Seventeen residues' worth of handshakes: an antibody on a charged helical surface

The problem with this site is that it is covered in charge of both signs. Acidic and basic side chains alternate along the helices, with a few greasy residues between them. A binder has to answer each charge with its opposite, keep like charges apart, and still find enough nonpolar surface to rest on. The target is a 4'-phosphopantetheinyl transferase domain-containing protein from a hydrothermal vent metagenome, and the binder is an antibody Fv.

Target sequence: MIQGLGIAVVDLPRFREVMDRRGERFLGRIFTKGEIEYCLTQRRPADHFGARYCAKLSYMKARGVFVPFKKIEVVRDAVGRPALKVLGYDETEVSVTMSHDGDIALAETLIITE

Starting binder, heavy then light chain: VH: EVKLLESGPGLVQPSQTLSLTCTVSGFSLTESRLSWVRQPPGKGLEWIAAIYTDGSTKYNSALKSRLSINRDTSKSQVFLKMNSLQTEDTAIYFCTRYDSSTGRIYWGPGTMVTVSS VL: DIQMTQSPPSLSASLGDKVTITCQASQDVWYLLAWYQQKPGKAPRQLIRYAKYLELGTPSRFSGSGSGRDFSFSISNVASEDIASYYCLQRDTGWTFGAGTKLEIK

This is the structural model for those sequences.
């Protein structure tokens, strides 16, 4: 049954300002090397980083506890859909969806147990 | 379309104060960092100063004591002042816009400033 | 105060050659390095962002690599339109340009 549901919203312009103003080095504290390489290939890297940040927050909300950001990796499955790979956790089924429209990223995570 | 256009005095005398204006269109000054970069004749590029979307500023440490950068968001203008001009300040001065979403930098055509007696 | 050491200061190449330009930062700048092309009398044009990612409209014969302190920029199959000066830019802490490399064709 459903064990947890989390939703998060990120203001992409503000996320971009943090990247520009505070130095992009903080990305190494939040994102895995795989996430960094994927996002840097995109035309708008900052928005892809913001969406992944949003997805990680939605997972933490679904769990109800803080999880270190780098233990949560946003990946793509075989058909290109977003998925979460959580280091040291594989006992539950996790589904994530992400979208953006205009300047807002949205992510929702669903945790299901048998 | 993003446009940047620098304007300034052209010729100034040593010890005077340089005043430059960058007029922009196609974006809001509250959305992008603006910087000034100069290039002495036959030489390389030198970053001078920036003004960020929140109005905060940063300056080249070697020039900081002589520099002031300001903006008027309602007029879409960024201003650079440099005190105590010397002949070594002779350069083309460029206005630039940094787009944080793409990592791309847009450049104006530059304005020549000659510091000579 | 990040210094960028760019070499060589000038290059002379034949059409079709491969040329390589290097930049070394005085401290770790991660991936926050760009490469610029400047033709005489023109504003600089960004060719590569984040050390290795080509800007839209940059021919595939241009490439960049490196991270941290050591970066390379290469032009394969050099063409006459490649006559220009080339600069690296670190943008981690402040902005620092390399001194530039002037490319000429024999």

I will mark binder residues H: for heavy and L: for light; residues without a prefix belong to the target. Antibody numbers simply count along each chain. Every structure here is a model, and every binding effect is a prediction drawn from those models, not a measurement.

In the starting model, L:Asp28 and L:Asp92 paired with Arg25, L:Arg91 with Glu24, and H:Arg33 with Asp20. L:Trp30 lay against Arg25, Leu27 and Ile36. This was our first template.

Round one paired H:Tyr52Phe with L:Arg49Gln. Binding to the target under these changes was predicted to be preserved, so the template stayed. H:Tyr52, in CDR-H2, had lain against Arg21; the phenylalanine rested on Asp20 instead. L:Arg49, a framework residue, had hydrogen-bonded to the backbone of Gln42, and the glutamine held no lasting contact. An aromatic ring remained at H:52, which may be why so little changed, though two changes together could also mask each other.

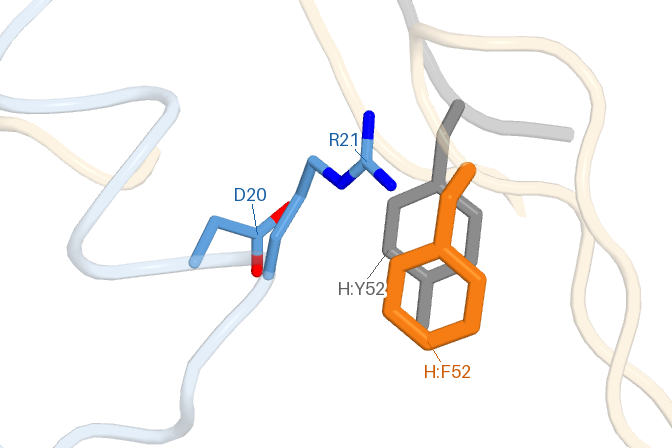
H:Tyr52Phe, with the old side chain in gray, the new one in orange, and target residues Asp20 and Arg21 in blue. In every panel, a dashed line is a polar contact in that particular model; the text goes by what most predictions agree on, which may be fewer bonds.

Round two was L:Asp92Glu, in CDR-L3. Swapped into the template, it was not expected to alter binding to the target, and the template stayed. Aspartate had both lain against Arg25 and formed a salt bridge with it, and glutamate did the same. The likely reason is that the negative charge was kept, one carbon further out.

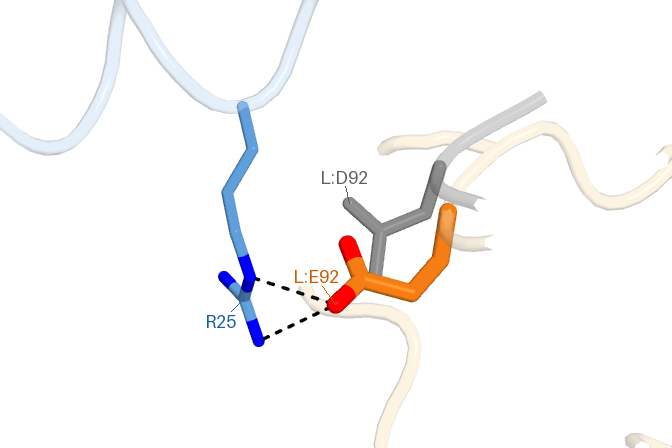
L:Asp92Glu beside target residue Arg25, with the old binder laid onto the new pose.

For round three, consider H:Leu34Ile together with H:Thr53Ser. Relative to the template, the predicted affinity for the target was neither raised nor lowered, and nothing was carried forward. H:Leu34, in CDR-H1, had no lasting contact with the target before or after. H:Thr53, in CDR-H2, had hydrogen-bonded to Glu17, while serine only grazed it. Serine keeps the hydroxyl but is smaller, and that hydrogen bond was perhaps worth little here.

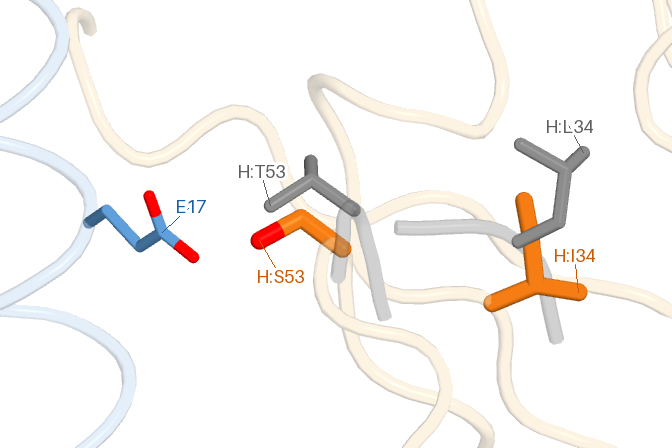
H:Thr53Ser and H:Leu34Ile, with target residue Glu17.

Round four was H:Tyr98Phe, in CDR-H3. We flagged it as probably tighter than the template, by prediction, and it became the new template. Both rings lay against Asp20, so the contacts alone do not explain the gain. The only thing removed was a hydroxyl for which the model had shown no hydrogen bond to the target; sparing the cost of burying it may have helped.

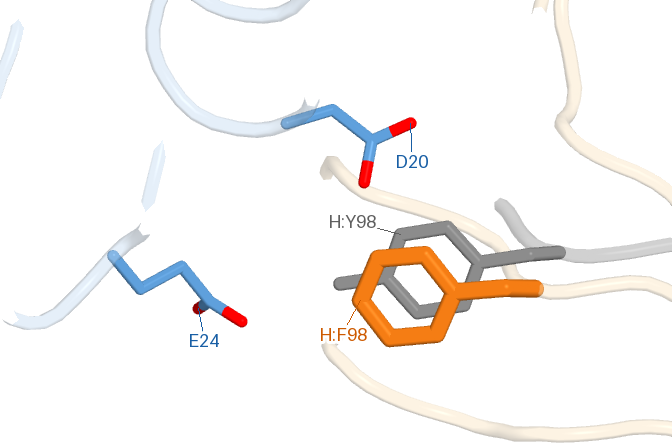
H:Tyr98Phe near target residues Asp20 and Glu24.

Round five was H:Thr102Ser, also in CDR-H3. Set against the template, this variant was predicted to be an equivalent binder of the target, and the template stayed. Threonine had made only light contact with Arg43, Arg44 and Pro45, and serine made the same light contact. Losing one methyl group at such a loose edge probably costs little. Elsewhere, L:Tyr31 settled against Ile36, with no visible benefit to the prediction.

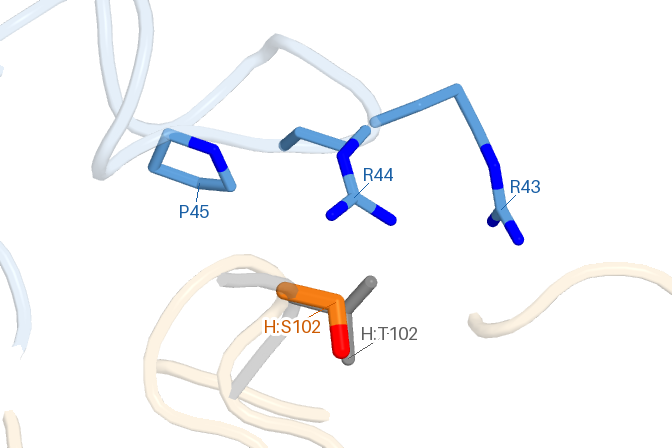
H:Thr102Ser near target residues Arg43, Arg44 and Pro45.

Round six was L:Asp28Trp, in CDR-L1. Binding to the target under this change was predicted to be impaired, by a large margin, and it was dropped. L:Asp28 had held Arg25 twice, through a backbone hydrogen bond and through a salt bridge from its side chain. With tryptophan, the model could not place the binder reliably, so there are no new contacts to read. The simplest inference is that a bulky neutral ring cannot replace a small negative charge opposite an arginine.

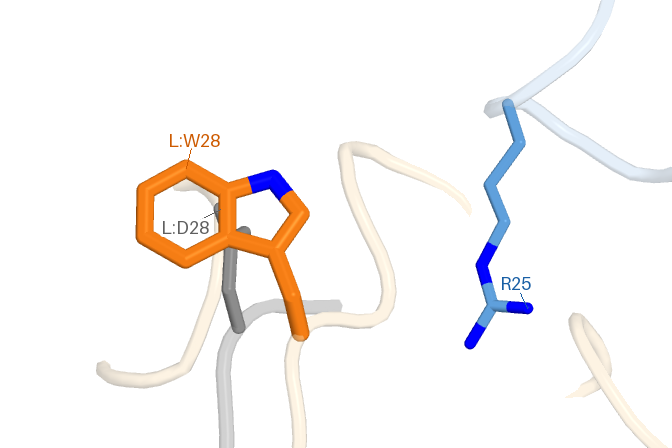
L:Asp28Trp at target residue Arg25.

Round seven joined L:Arg49Lys to L:Tyr53His. Swapped into the template, the pair was not predicted to alter binding to the target, and the template stayed. Lysine at the framework position lost the hydrogen bond to the Gln42 backbone, as glutamine had. In CDR-L2, histidine kept the tyrosine's contact with Leu40 and Thr41, plausibly because it too is a flat aromatic ring. L:Tyr50 lost some of its contact with Glu24, yet the prediction held.

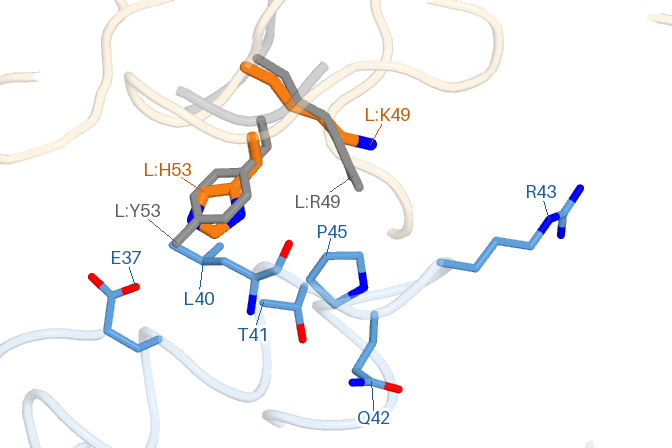
L:Tyr53His and L:Arg49Lys, with target residues Glu37, Leu40, Thr41, Gln42, Arg43 and Pro45.

For round eight, consider H:Arg33Lys with L:Leu32Phe. Relative to the template, the predicted affinity for the target was lowered, and neither change was kept. H:Arg33, in CDR-H1, had formed a salt bridge with Asp20; lysine carries the same charge but made no lasting contact. L:Leu32, in CDR-L1, had rested on Glu24 and Arg25, and phenylalanine reached Leu27 as well. Meanwhile, the L:Asp28 salt bridge to Arg25 disappeared. The larger ring may have crowded its neighbors, but the round cannot separate that from the lost arginine.

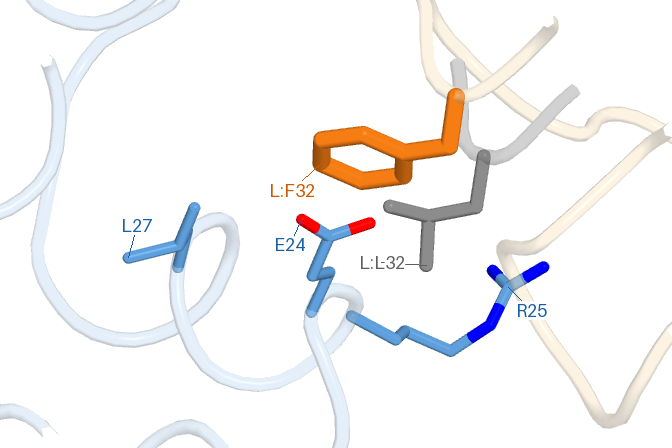
L:Leu32Phe near target residues Glu24, Arg25 and Leu27.

Round nine put H:Ser100Thr and H:Thr102Pro into CDR-H3 together. We flagged the pair as probably looser than the template, and much looser by prediction, so the template stayed. H:Ser100 had lightly touched Arg16, Asp20 and Ala46. Threonine hydrogen-bonded to the Met19 backbone and lay against Met19, Gly23 and Glu24, while proline only brushed Leu40 and Pro45. The whole binder shifted: H:Phe98 left Asp20, and L:Asp28 lost its salt bridge to Arg25. Proline stiffens a loop, which may have forced the shift, but the threonine cannot be cleared. New contacts did not make up for the old ones.

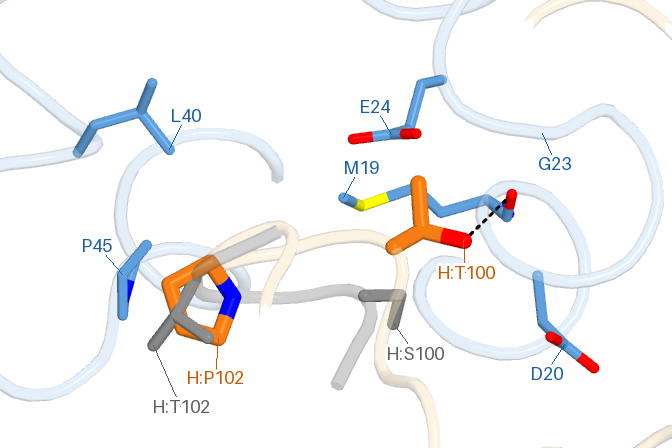
H:Ser100Thr and H:Thr102Pro, with target residues Met19, Asp20, Gly23, Glu24, Leu40 and Pro45, and the old binder laid onto the new pose.

Round ten was L:Arg49Val with L:Arg91Asn. Set against the template, this variant was predicted to be a far weaker binder of the target, and it was dropped. L:Arg49 had its hydrogen bond to the Gln42 backbone, and L:Arg91, in CDR-L3, had its salt bridge to Glu24. The model gave no trustworthy placement for the variant. Since L:49 had already accepted glutamine and lysine in other pairs, losing the positive charge opposite Glu24 is the likelier cause, though valine was not tested alone.

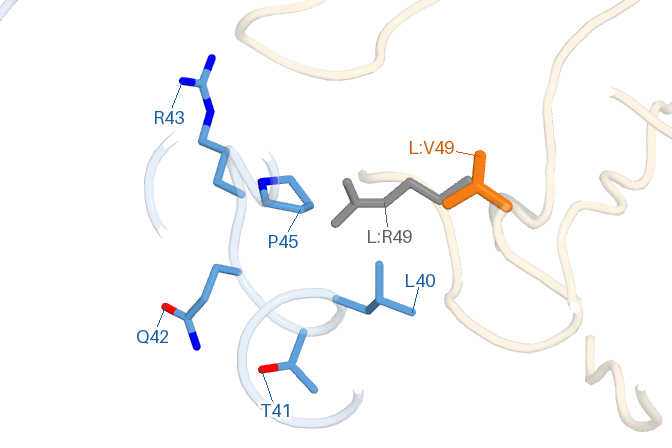
L:Arg49Val, laid onto the earlier design's pose, with target residues Leu40, Thr41, Gln42, Arg43 and Pro45.

Round eleven combined H:Ser101Ala, in CDR-H3, with L:Tyr31Ile, in CDR-L1. Binding to the target under these changes was predicted to be improved, and both went into the new template. H:Ser101 had lain against Arg16, hydrogen-bonded to Arg44, and paired backbone to backbone with Ala46; alanine kept only the backbone pairing. L:Tyr31 had grazed Glu37, whereas isoleucine grazed Ile36 and Leu40. L:Arg49 also let go of Gln42. Fewer contacts and a better prediction do not explain each other. Nonpolar isoleucine near nonpolar neighbors is reasonable chemistry, but we cannot say which change helped.

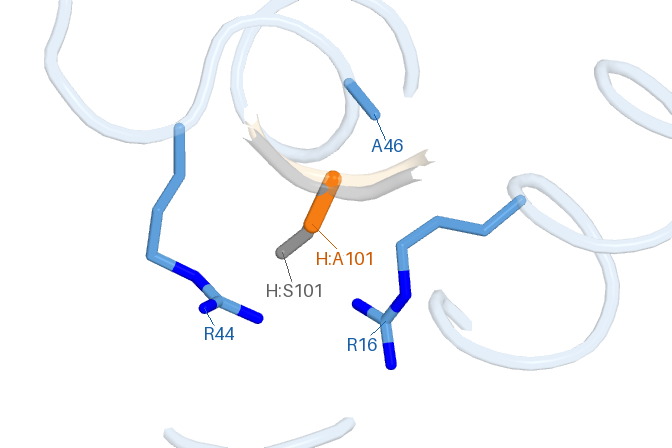
H:Ser101Ala near target residues Arg16, Arg44 and Ala46.

Round twelve was H:Phe98Met with L:Tyr50Lys. Swapped into the template, the pair was predicted to impair binding to the target severely, and it was dropped. H:Phe98 was now only skimming Asp20 and Glu24. L:Tyr50, in CDR-L2, hydrogen-bonded to Glu24 and lay across Glu24 and Leu40. No dependable pose came back. Both changes removed an aromatic ring, which may be the trouble, but the pair does not tell us which ring mattered more.

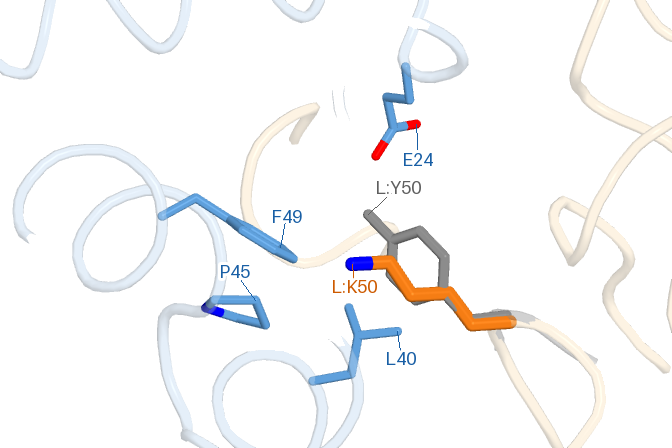
L:Tyr50Lys, laid onto the earlier design's pose, with target residues Glu24, Leu40, Pro45 and Phe49.

For round thirteen, consider H:Tyr52Arg with L:Tyr53Phe. Relative to the template, the predicted affinity for the target was neither raised nor lowered, and the template stayed. H:Tyr52 had rested on Asp20, which arginine merely skimmed. L:Phe53 kept Leu40 and Thr41 and added Glu37, as one might expect from a retained ring. H:Thr53 gained hydrogen bonds to Asp20 through both its backbone and its side chain, again without a predicted gain.

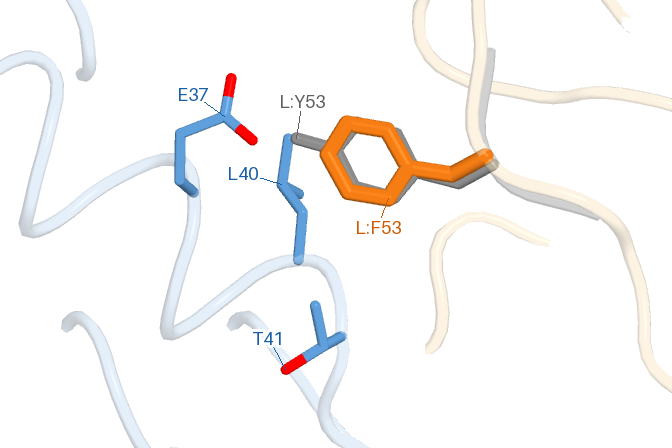
L:Tyr53Phe near target residues Glu37, Leu40 and Thr41.

Round fourteen repeated H:Tyr52Arg, this time with L:Tyr50Ala. We flagged it as probably looser than the template, by prediction, and kept neither change. The arginine lay against Asp20, and H:Thr53 again picked up its hydrogen bonds there. Alanine, however, lost the hydrogen bond to Glu24 and merely touched Leu40. Because H:Tyr52Arg had just been tolerated in other company, suspicion falls on the lost tyrosine, whose ring and hydroxyl alanine cannot replace.

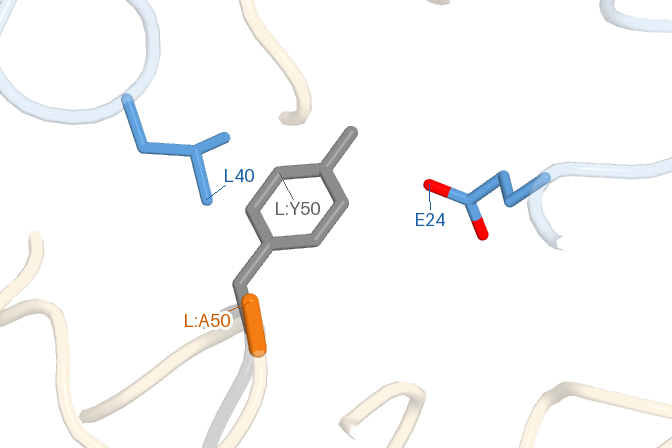
L:Tyr50Ala near target residues Glu24 and Leu40.

Round fifteen was H:Arg33Gly with L:Tyr53Ile. Set against the template, this variant was predicted to be a weaker binder of the target, and it was dropped. H:Arg33 had both lain against Asp20 and formed a salt bridge with it; glycine, with no side chain, left that acid unanswered. L:Ile53 kept Leu40 but lost Thr41. The missing charge is a plausible cause, though the isoleucine may have contributed.

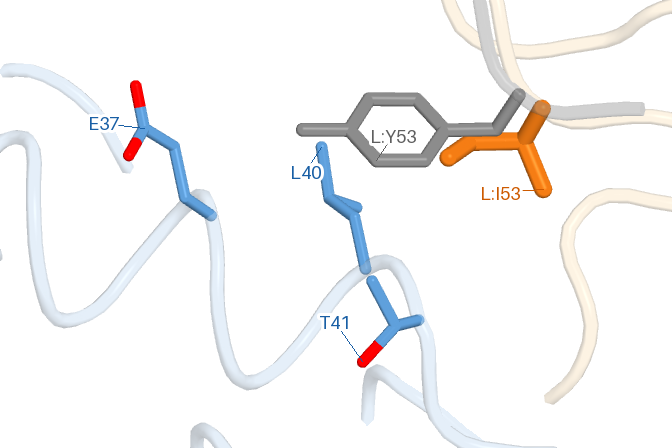
L:Tyr53Ile near target residues Glu37, Leu40 and Thr41.

Round sixteen was H:Thr53Ser, now on its own. Binding to the target under this change was predicted to be preserved, and the template stayed. Threonine had lightly touched Glu17 and Asp20, and serine touched only Glu17. H:Ser100 gained a hydrogen bond to the Arg16 backbone. The contact at H:53 was slight to begin with, so there was probably little to lose.

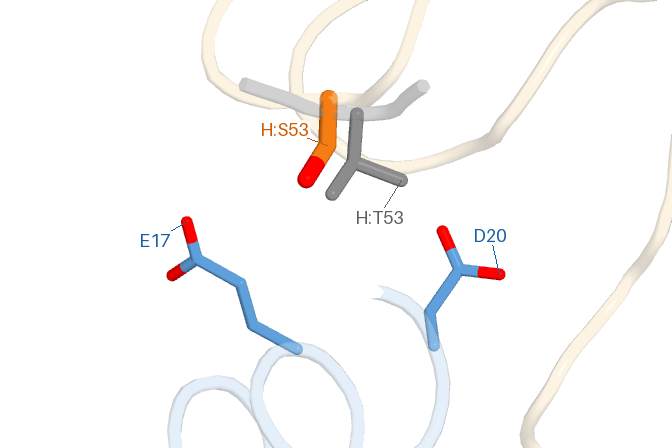
H:Thr53Ser near target residues Glu17 and Asp20.

Round seventeen was H:Ser100Ala with H:Arg104Tyr, both in CDR-H3. Swapped into the template, the pair was predicted to boost binding to the target, and both were carried forward. H:Ser100 had brushed Arg16, Met19, Asp20 and Ala46; alanine settled against Arg16. H:104 had no lasting contact with the target either way. L:Arg49 recovered its hydrogen bond to the Gln42 backbone and also lay against Pro45. A small nonpolar residue may suit H:100, but the pair leaves the credit undivided.

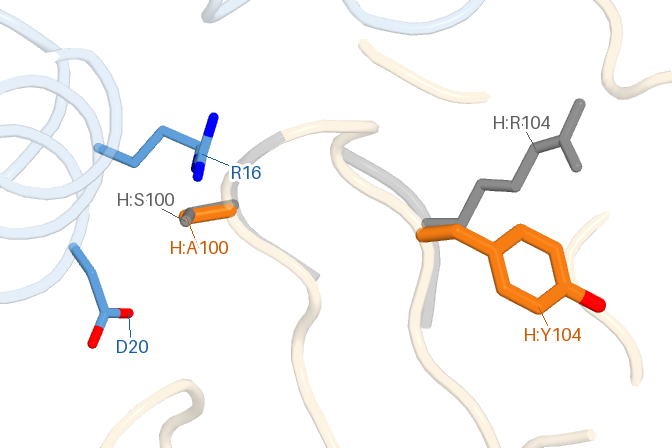
H:Ser100Ala and H:Arg104Tyr, with target residues Arg16 and Asp20.

That last template was the best design overall, predicted to bind far better than the starting one. It carries H:Tyr98Phe, H:Ser100Ala, H:Ser101Ala, H:Arg104Tyr and L:Tyr31Ile.

Final binder, heavy then light chain: VH: EVKLLESGPGLVQPSQTLSLTCTVSGFSLTESRLSWVRQPPGKGLEWIAAIYTDGSTKYNSALKSRLSINRDTSKSQVFLKMNSLQTEDTAIYFCTRFDAATGYIYWGPGTMVTVSS VL: DIQMTQSPPSLSASLGDKVTITCQASQDVWILLAWYQQKPGKAPRQLIRYAKYLELGTPSRFSGSGSGRDFSFSISNVASEDIASYYCLQRDTGWTFGAGTKLEIK

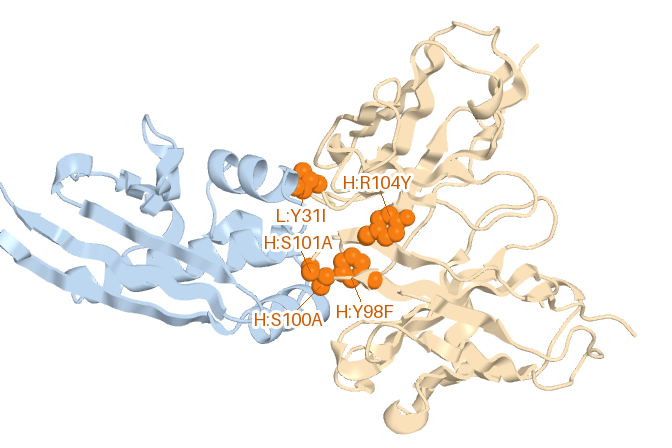
The whole final complex, target in pale blue and binder in pale orange, with the side chains that differ from the start as orange spheres.

So what does this target want from a binder? The predictions favor matched charges first. Arg25 wants acids: keep aspartate at L:28, while L:92 accepts aspartate or glutamate. Glu24 and Asp20 want bases: keep arginine at L:91 and H:33. Every change at those two arginines was predicted to hurt, though always with a partner change, and at H:33 even lysine did not serve.

Next come the rings. Keep tyrosine at L:50, where lysine and alanine both appeared in weaker pairs. Prefer phenylalanine at H:98, the one improvement that stood alone. At L:53, aromatic side chains were tolerated, while isoleucine appeared only in a weaker pair. L:Trp30 was never changed, but its contacts with Arg25, Leu27 and Ile36 argue for leaving it.

In CDR-H3, small side chains look favorable: alanine at H:100 and H:101, with the doubt that each arrived with a partner. Avoid combining threonine at H:100 with proline at H:102. H:52 and H:53 look forgiving, and L:49 accepted glutamine or lysine. Above all, do not simply count contacts: several variants gained some and were still predicted to be no better, or worse.